# A nanobody against pyridoxamine 5'-phosphate oxidase

The binder covered a patch where two helices, neighboring strands and short loops meet on a pyridoxamine 5'-phosphate oxidase from Actinomycetota. This surface mixed hydrophobic side chains and exposed backbone with acidic and basic residues. All structures and binding changes described here were computed, not measured.

Target sequence: MEIDEARMEVLSEQECLKLLGSVAVGRVVYTVRALPAVQPVNFVVDSGGVVFRTGEGTKFALAVRGAIVAFEADEFDLENRTGWDVTVTGHAREIHDPQEVARLRRVLRPWAPGVKEHFIRIAPEIVTGRRLVRPAVEAPAEER

Starting nanobody: EVQLVESGGGLVQAGGSLRLSCVASGIIIEKFLMAWYRQPPGNERDWVATIQRLQKDYADSVKGRFTVSRDNAKNTLYLQMNSLEPEDTATYYCWDQFSQIWGQGTLVTVSS

Predicted complex (target, then binder):
Amino acid sequence: MEIDEARMEVLSEQECLKLLGSVAVGRVVYTVRALPAVQPVNFVVDSGGVVFRTGEGTKFALAVRGAIVAFEADEFDLENRTGWDVTVTGHAREIHDPQEVARLRRVLRPWAPGVKEHFIRIAPEIVTGRRLVRPAVEAPAEER
Amino acid sequence: EVQLVESGGGLVQAGGSLRLSCVASGIIIEKFLMAWYRQPPGNERDWVATIQRLQKDYADSVKGRFTVSRDNAKNTLYLQMNSLEPEDTATYYCWDQFSQIWGQGTLVTVSS
């Protein structure tokens, strides 16, 4: 099989957010002391933004609050070499409303041990995403 | 448009079992976070169970008695309720976290 007609499709914001809703883990890209850093987080898409939890006083928690950060998630099928990626960039702000926090606590369960009682929302100020697709391949042409 | 339709509620004796169904359209439930809630008469909605991919979580009051599951081919979420008690009497709702859409609910009445 020599012909590869893979195509990148640029995704709308609505498609991007729907794809993000279909996975449970992504990574926050942030800056600490002028250096880039990456933190995997479990997350949900809520009210159009990305929500994750942090602990009190960690370097991650302090660096992201009130900052512009990026968030990325993806899913790839290695056998078919297809998949998608989505990046959300925006201000990360803590959620203080007690009703929102109570609701989010039930759906956003931390994977790592430790107290993580702060809920951070990344506003979807820039949302970009792409999907790598391949057309279905009929029986291959003759090899001769 | 996301729509969720619950069914399977009814009257059952204490100690009995019921299975609730929630048929979804407009969303493929396989990958999305889905939940069951219940609203006892005269009370607010209480969380019952959550399923996301293979991860399941339950309220303490139902652990060991209720099981959440799904059938991806039918795009249907289930709640298997065993060892029912009168305190389980409520209207049961399924909920899709991403769209924040609720079903219309199905009434479960557990008699003593």

Numbering runs sequentially along each chain, without an antibody scheme. Each variant was built on, and compared with, the best design so far, called the current lead.

## Q52H + K56I

In the binder's CDR2, Q52 grazed target V23 and A24, while K56 made no lasting contact. The predicted verdict was an improved binder, and this variant became the current lead.

H52 packed against A24, I56 stayed off the target, and binder Q55 gained a hydrogen bond to target W111. The flat histidine ring may have fitted well over the small alanine, but neither mutation was tested alone.

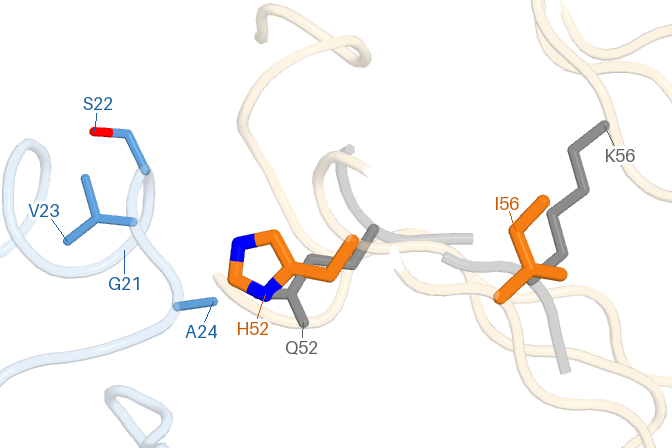
Q52H + K56I near target G21, S22, V23 and A24, with old side chains in gray, new ones in orange and target residues in blue. Dashes in these pictures mark polar contacts in a single prediction; a bond that most other predictions lack is treated as absent in the text.

## L33V + R53S

L33 in CDR1 rested on target V107. R53 in CDR2 hydrogen-bonded to the backbone of target S22 and formed a salt bridge with E75. For binding to the target, the pair was predicted to be detrimental and was dropped.

V33 still reached V107, and binder G26 gained a backbone hydrogen bond to target K18, but S53 lost contact. Serine has neither arginine's reach nor its charge, which probably mattered, although the shorter valine may have contributed.

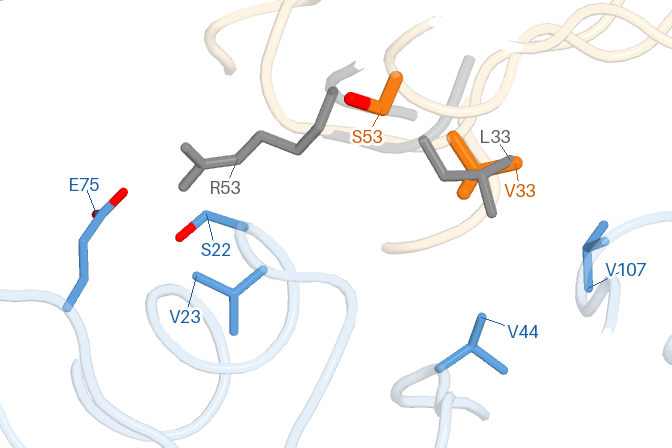
L33V + R53S with target S22, V23, V44, E75 and V107.

## K31W + R53I

K31 in CDR1 lay against target S22, beside R53's links to S22 and E75. Looking at this pair, the computed binding verdict was strongly unfavorable, so the current lead stood.

The variant could not be placed reliably on the target. Replacing both positive side chains with hydrophobic ones may have left the acidic E75 without a partner.

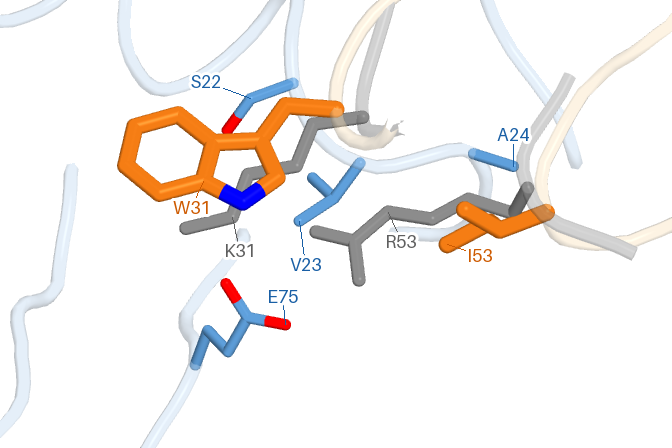
K31W + R53I laid onto the earlier pose, with target S22, V23, A24 and E75.

## Q55L + Q97H

Q55 in CDR2 packed against and hydrogen-bonded to target W111. Q97 in CDR3 touched target V44 and hydrogen-bonded to the V45 backbone. Following these mutations, the binder was expected to hold about as tightly as the current lead, which stayed in place.

L55 kept only the packing on W111. H97 retained the V45 bond, added one to D46 and leaned on V107, while binder F98 lost touch with target G21. Gains and losses may have canceled.

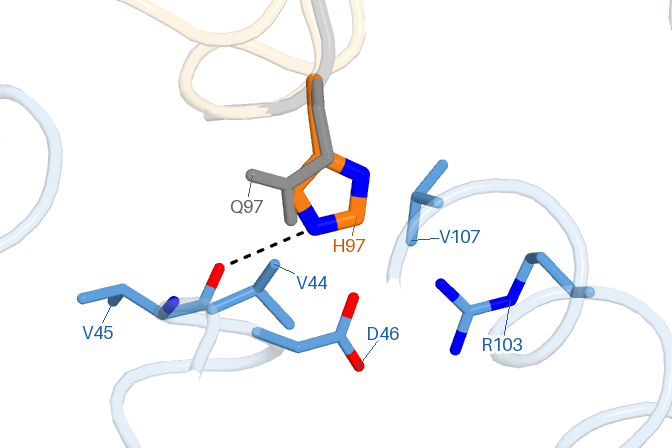
Q97H with target V44, V45, D46, R103 and V107.

## K31Q + F98Y

K31 touched target S22, and F98 in CDR3 nestled among target L17, K18, G21 and V45. The modelled verdict was a severely impaired binder, and the pair was discarded.

No dependable binding arrangement emerged. Tyrosine's hydroxyl may have crowded a snug, largely nonpolar site, and glutamine removed a positive charge near E75. Either could have been responsible.

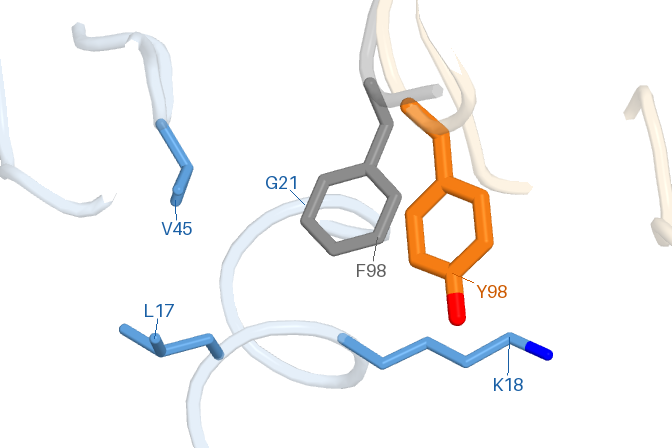
F98Y laid onto the earlier pose, with target L17, K18, G21 and V45.

## Q100E

Q100 in CDR3 hydrogen-bonded to target D46. The mutation was computed to be detrimental to binding and was not kept.

E100 made no persistent contact. Glutamate resembles glutamine in size but lacks its hydrogen-donating amide, and its negative charge was probably repelled by the aspartate.

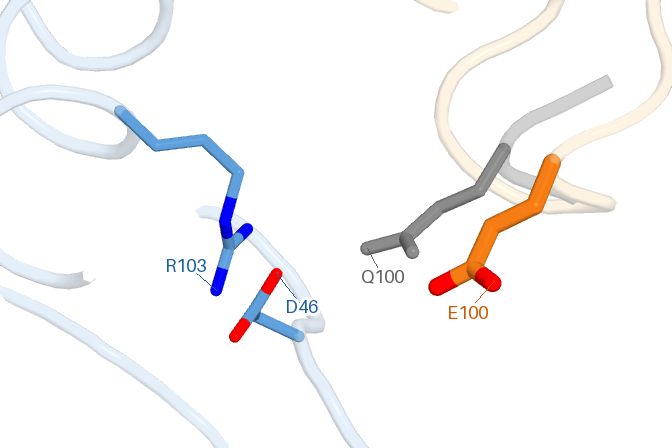
Q100E beside target D46 and R103.

## W95R + Q100Y

W95 in CDR3 packed against target V107, and Q100 bonded to D46. Here the predicted binding verdict was highly unfavorable, leaving the current lead unchanged.

The complex had no trustworthy geometry. Arginine put a charge where an aromatic ring had covered valine, on a helix already bearing target R103 and R106. That was a plausible cause, though the bulky Y100 could not be excluded.

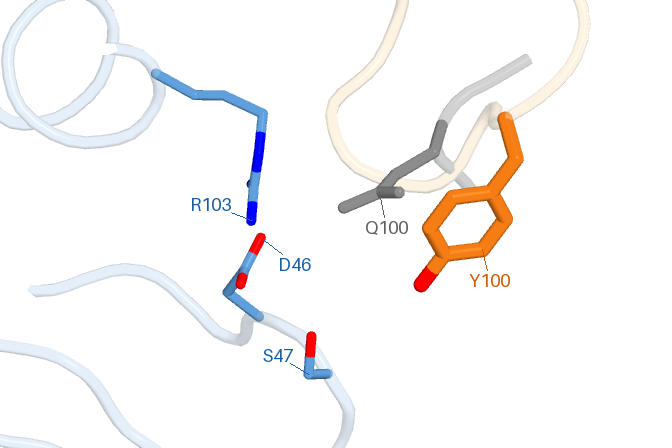
Q100Y laid onto the earlier pose, with target D46, S47 and R103.

## H52Y + Q100N

H52 sat against target A24, while Q100 reached D46. Following this pair, the binder was predicted to bind far less tightly, and neither mutation was retained.

Its position on the target became uncertain. Tyrosine may have been too long for the space beside A24, and the shorter asparagine may have fallen short of D46.

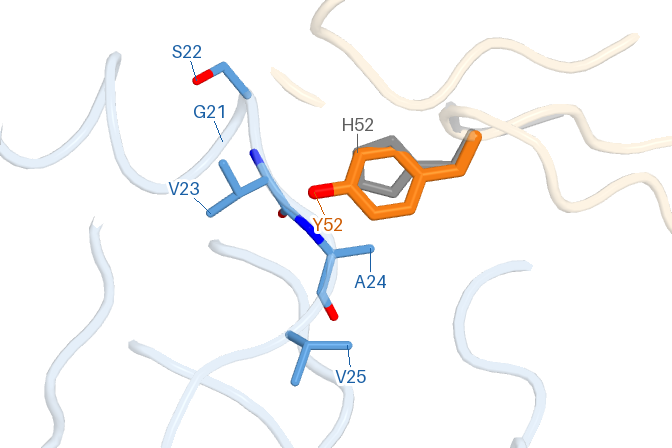
H52Y laid onto the earlier pose, with target G21, S22, V23, A24 and V25.

## T50Y

T50 in CDR2 only brushed target R106. The computed verdict was a greatly impaired binder, so threonine stayed.

No convincing complex was found. A large ring probably could not fit here without disturbing the target or neighboring binder residues. A light contact need not mean there is room to spare.

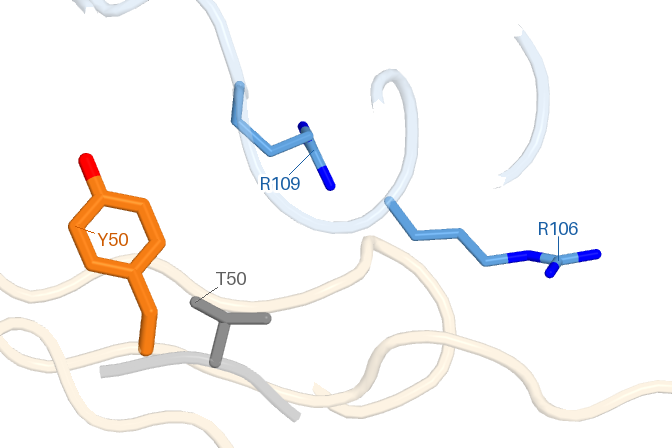
T50Y near target R106 and R109.

## L33K + F98H

L33 covered target V107, and F98 contacted L17, K18, G21 and V45. For binding, the pair was predicted to be very detrimental and was set aside.

The variant lacked a well-defined binding mode. Both mutations made hydrophobic contacts more polar, and burying a charged or polar group without a partner is costly. Their separate effects remained unknown.

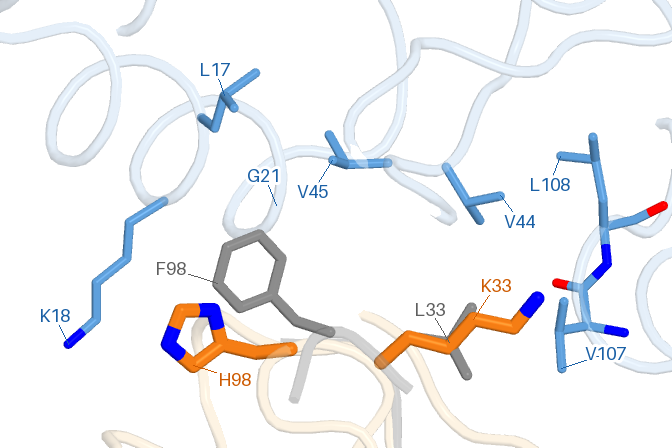
L33K + F98H laid onto the earlier pose, with target L17, K18, G21, V44, V45, V107 and L108.

## Q55L

This variant changed only Q55, which packed against and hydrogen-bonded to target W111. The modelled binding verdict was neutral, and the current lead was kept.

L55 left W111 and skimmed A24, and binder F98 again lost contact with target G21. The W111 interaction therefore seemed dispensable.

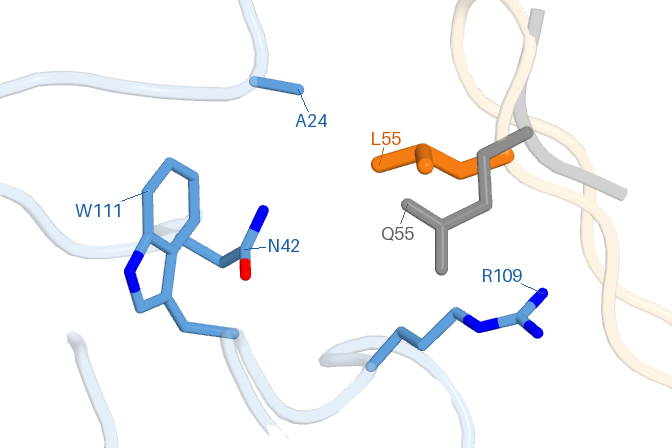
Q55L with target A24, N42, R109 and W111.

## I29V

I29 in CDR1 had no stable contact with the target. Following I29V, the binder was expected to bind more tightly, and the variant became the current lead.

V29 also stayed clear of the target, but binder G26 gained a backbone hydrogen bond to target K18. Removing a methyl group may have let the loop settle differently, an indirect effect that the contacts could not establish.

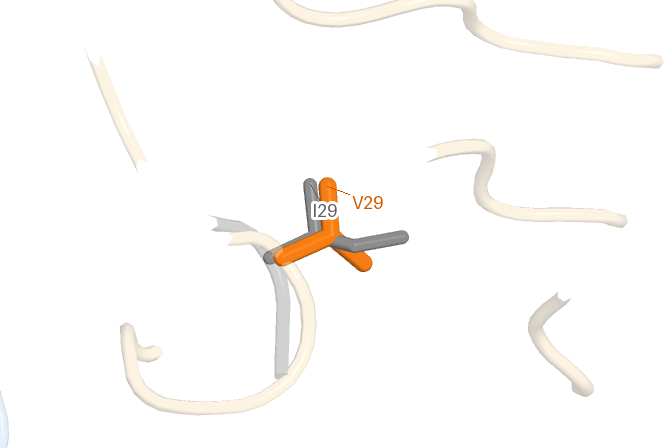
I29V, with no target residue close enough to be drawn.

## Q97H

In the current lead, Q97 hydrogen-bonded to the target V45 backbone and touched V107. The predicted verdict was an impaired binder, and glutamine was retained.

H97 kept those interactions and both bonded to and packed against D46, but binder Q100 lost its own D46 bond. Histidine may simply have displaced its neighbor. The same mutation had been tolerated alongside Q55L in an earlier background, so its cost appeared to depend on context.

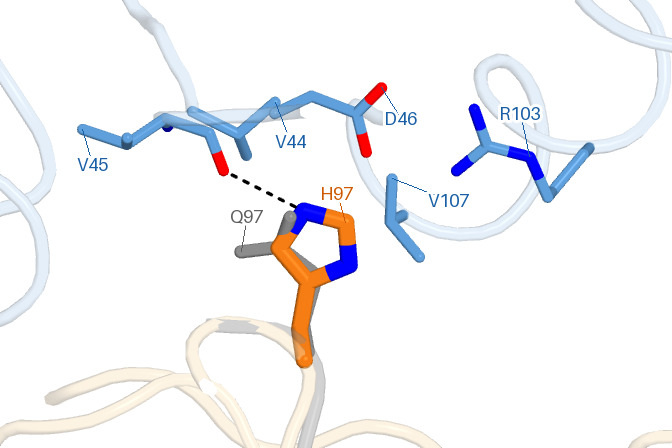
Q97H beside target V44, V45, D46, R103 and V107.

## Q55L + S99N

Q55 still packed against and bonded to target W111, whereas S99 in CDR3 had no regular target partner. For binding, the pair was computed to be beneficial, making this variant the current lead.

L55 grazed target A24 and N42, and N99 made no consistent contact. Binder H52 gained a hydrogen bond to the target G21 backbone, while the bond from binder G26 to target K18 disappeared. Q55L alone had been neutral, which hinted at a role for S99N, but that comparison predated I29V. The contacts did not settle the cause.

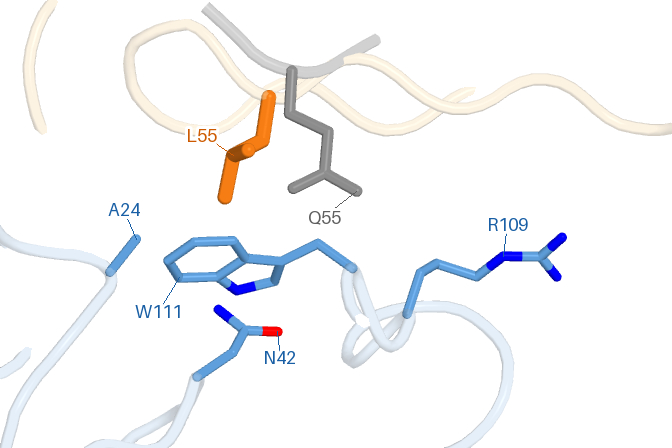
Q55L near target A24, N42, R109 and W111.

## K31N + D57Y

K31 now touched target S22 and formed a salt bridge with E75, while D57 in CDR2 lay against target R109. Looking at this pair, the predicted binding verdict was strongly unfavorable, and it was rejected.

The binder's placement was no longer reliable. Each mutation removed a charge facing an opposite one on the target, and tyrosine added bulk, so either could explain the result.

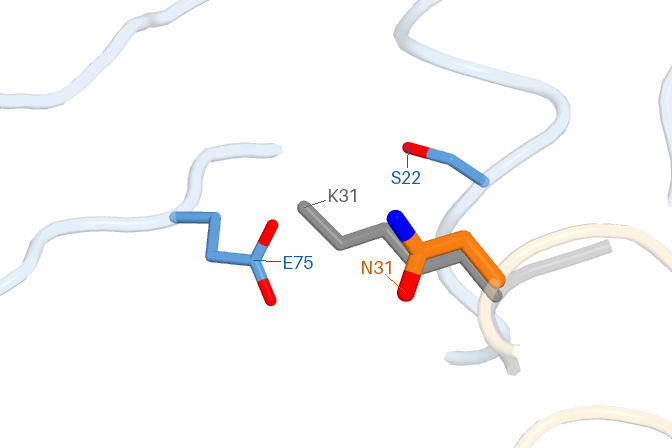
K31N beside target S22 and E75.

## Q100S

By this stage, Q100 only brushed target D46 and R103. Following Q100S, the binder was predicted to bind about as tightly as the current lead, which was kept.

S100 had no enduring contact. With the D46 hydrogen bond already absent, a small neutral residue probably gave up little.

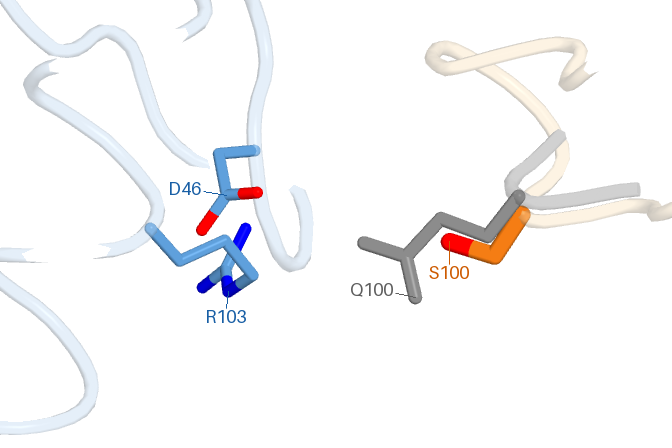
Q100S near target D46 and R103.

## The final design

The best design carried I29V + Q52H + Q55L + K56I + S99N. Its interface was modelled with confidence, and its predicted binding was far better than that of the starting nanobody.

Final sequence: EVQLVESGGGLVQAGGSLRLSCVASGIIVEKFLMAWYRQPPGNERDWVATIHRLLIDYADSVKGRFTVSRDNAKNTLYLQMNSLEPEDTATYYCWDQFNQIWGQGTLVTVSS

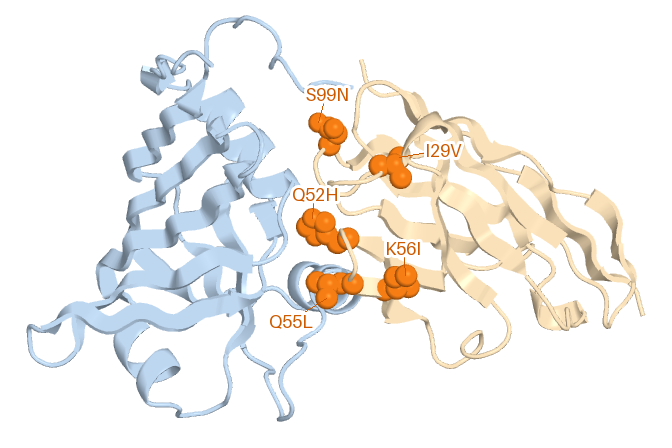
The final complex, with the target in pale blue, the binder in pale orange and side chains that differ from the start as orange spheres.

## What the target wants

The predictions favored hydrophobic cover from binder L33 and W95 over target V107, and from F98 among target L17, K18, G21 and V45. Binder F32 on target K18, G21 and S22, and framework W47 on target R106, added packing but were never varied.

They also favored complementary charges, with binder K31 and R53 facing target E75 and binder D57 beside target R109. Exposed target backbone took hydrogen bonds at G21 from binder H52, at S22 from R53 and at V45 from Q97. Much of this evidence came from paired mutations, so individual contributions remained uncertain.

Binder position 55 accepted glutamine or leucine, position 100 accepted glutamine or serine, and valine was preferred to isoleucine at 29. The predictions argued against tyrosine at 50 and a negative charge at 100 and, less firmly, against histidine at 97, a larger ring at 52, polar replacements at 33, 95 or 98, and removing the positive charges near target E75.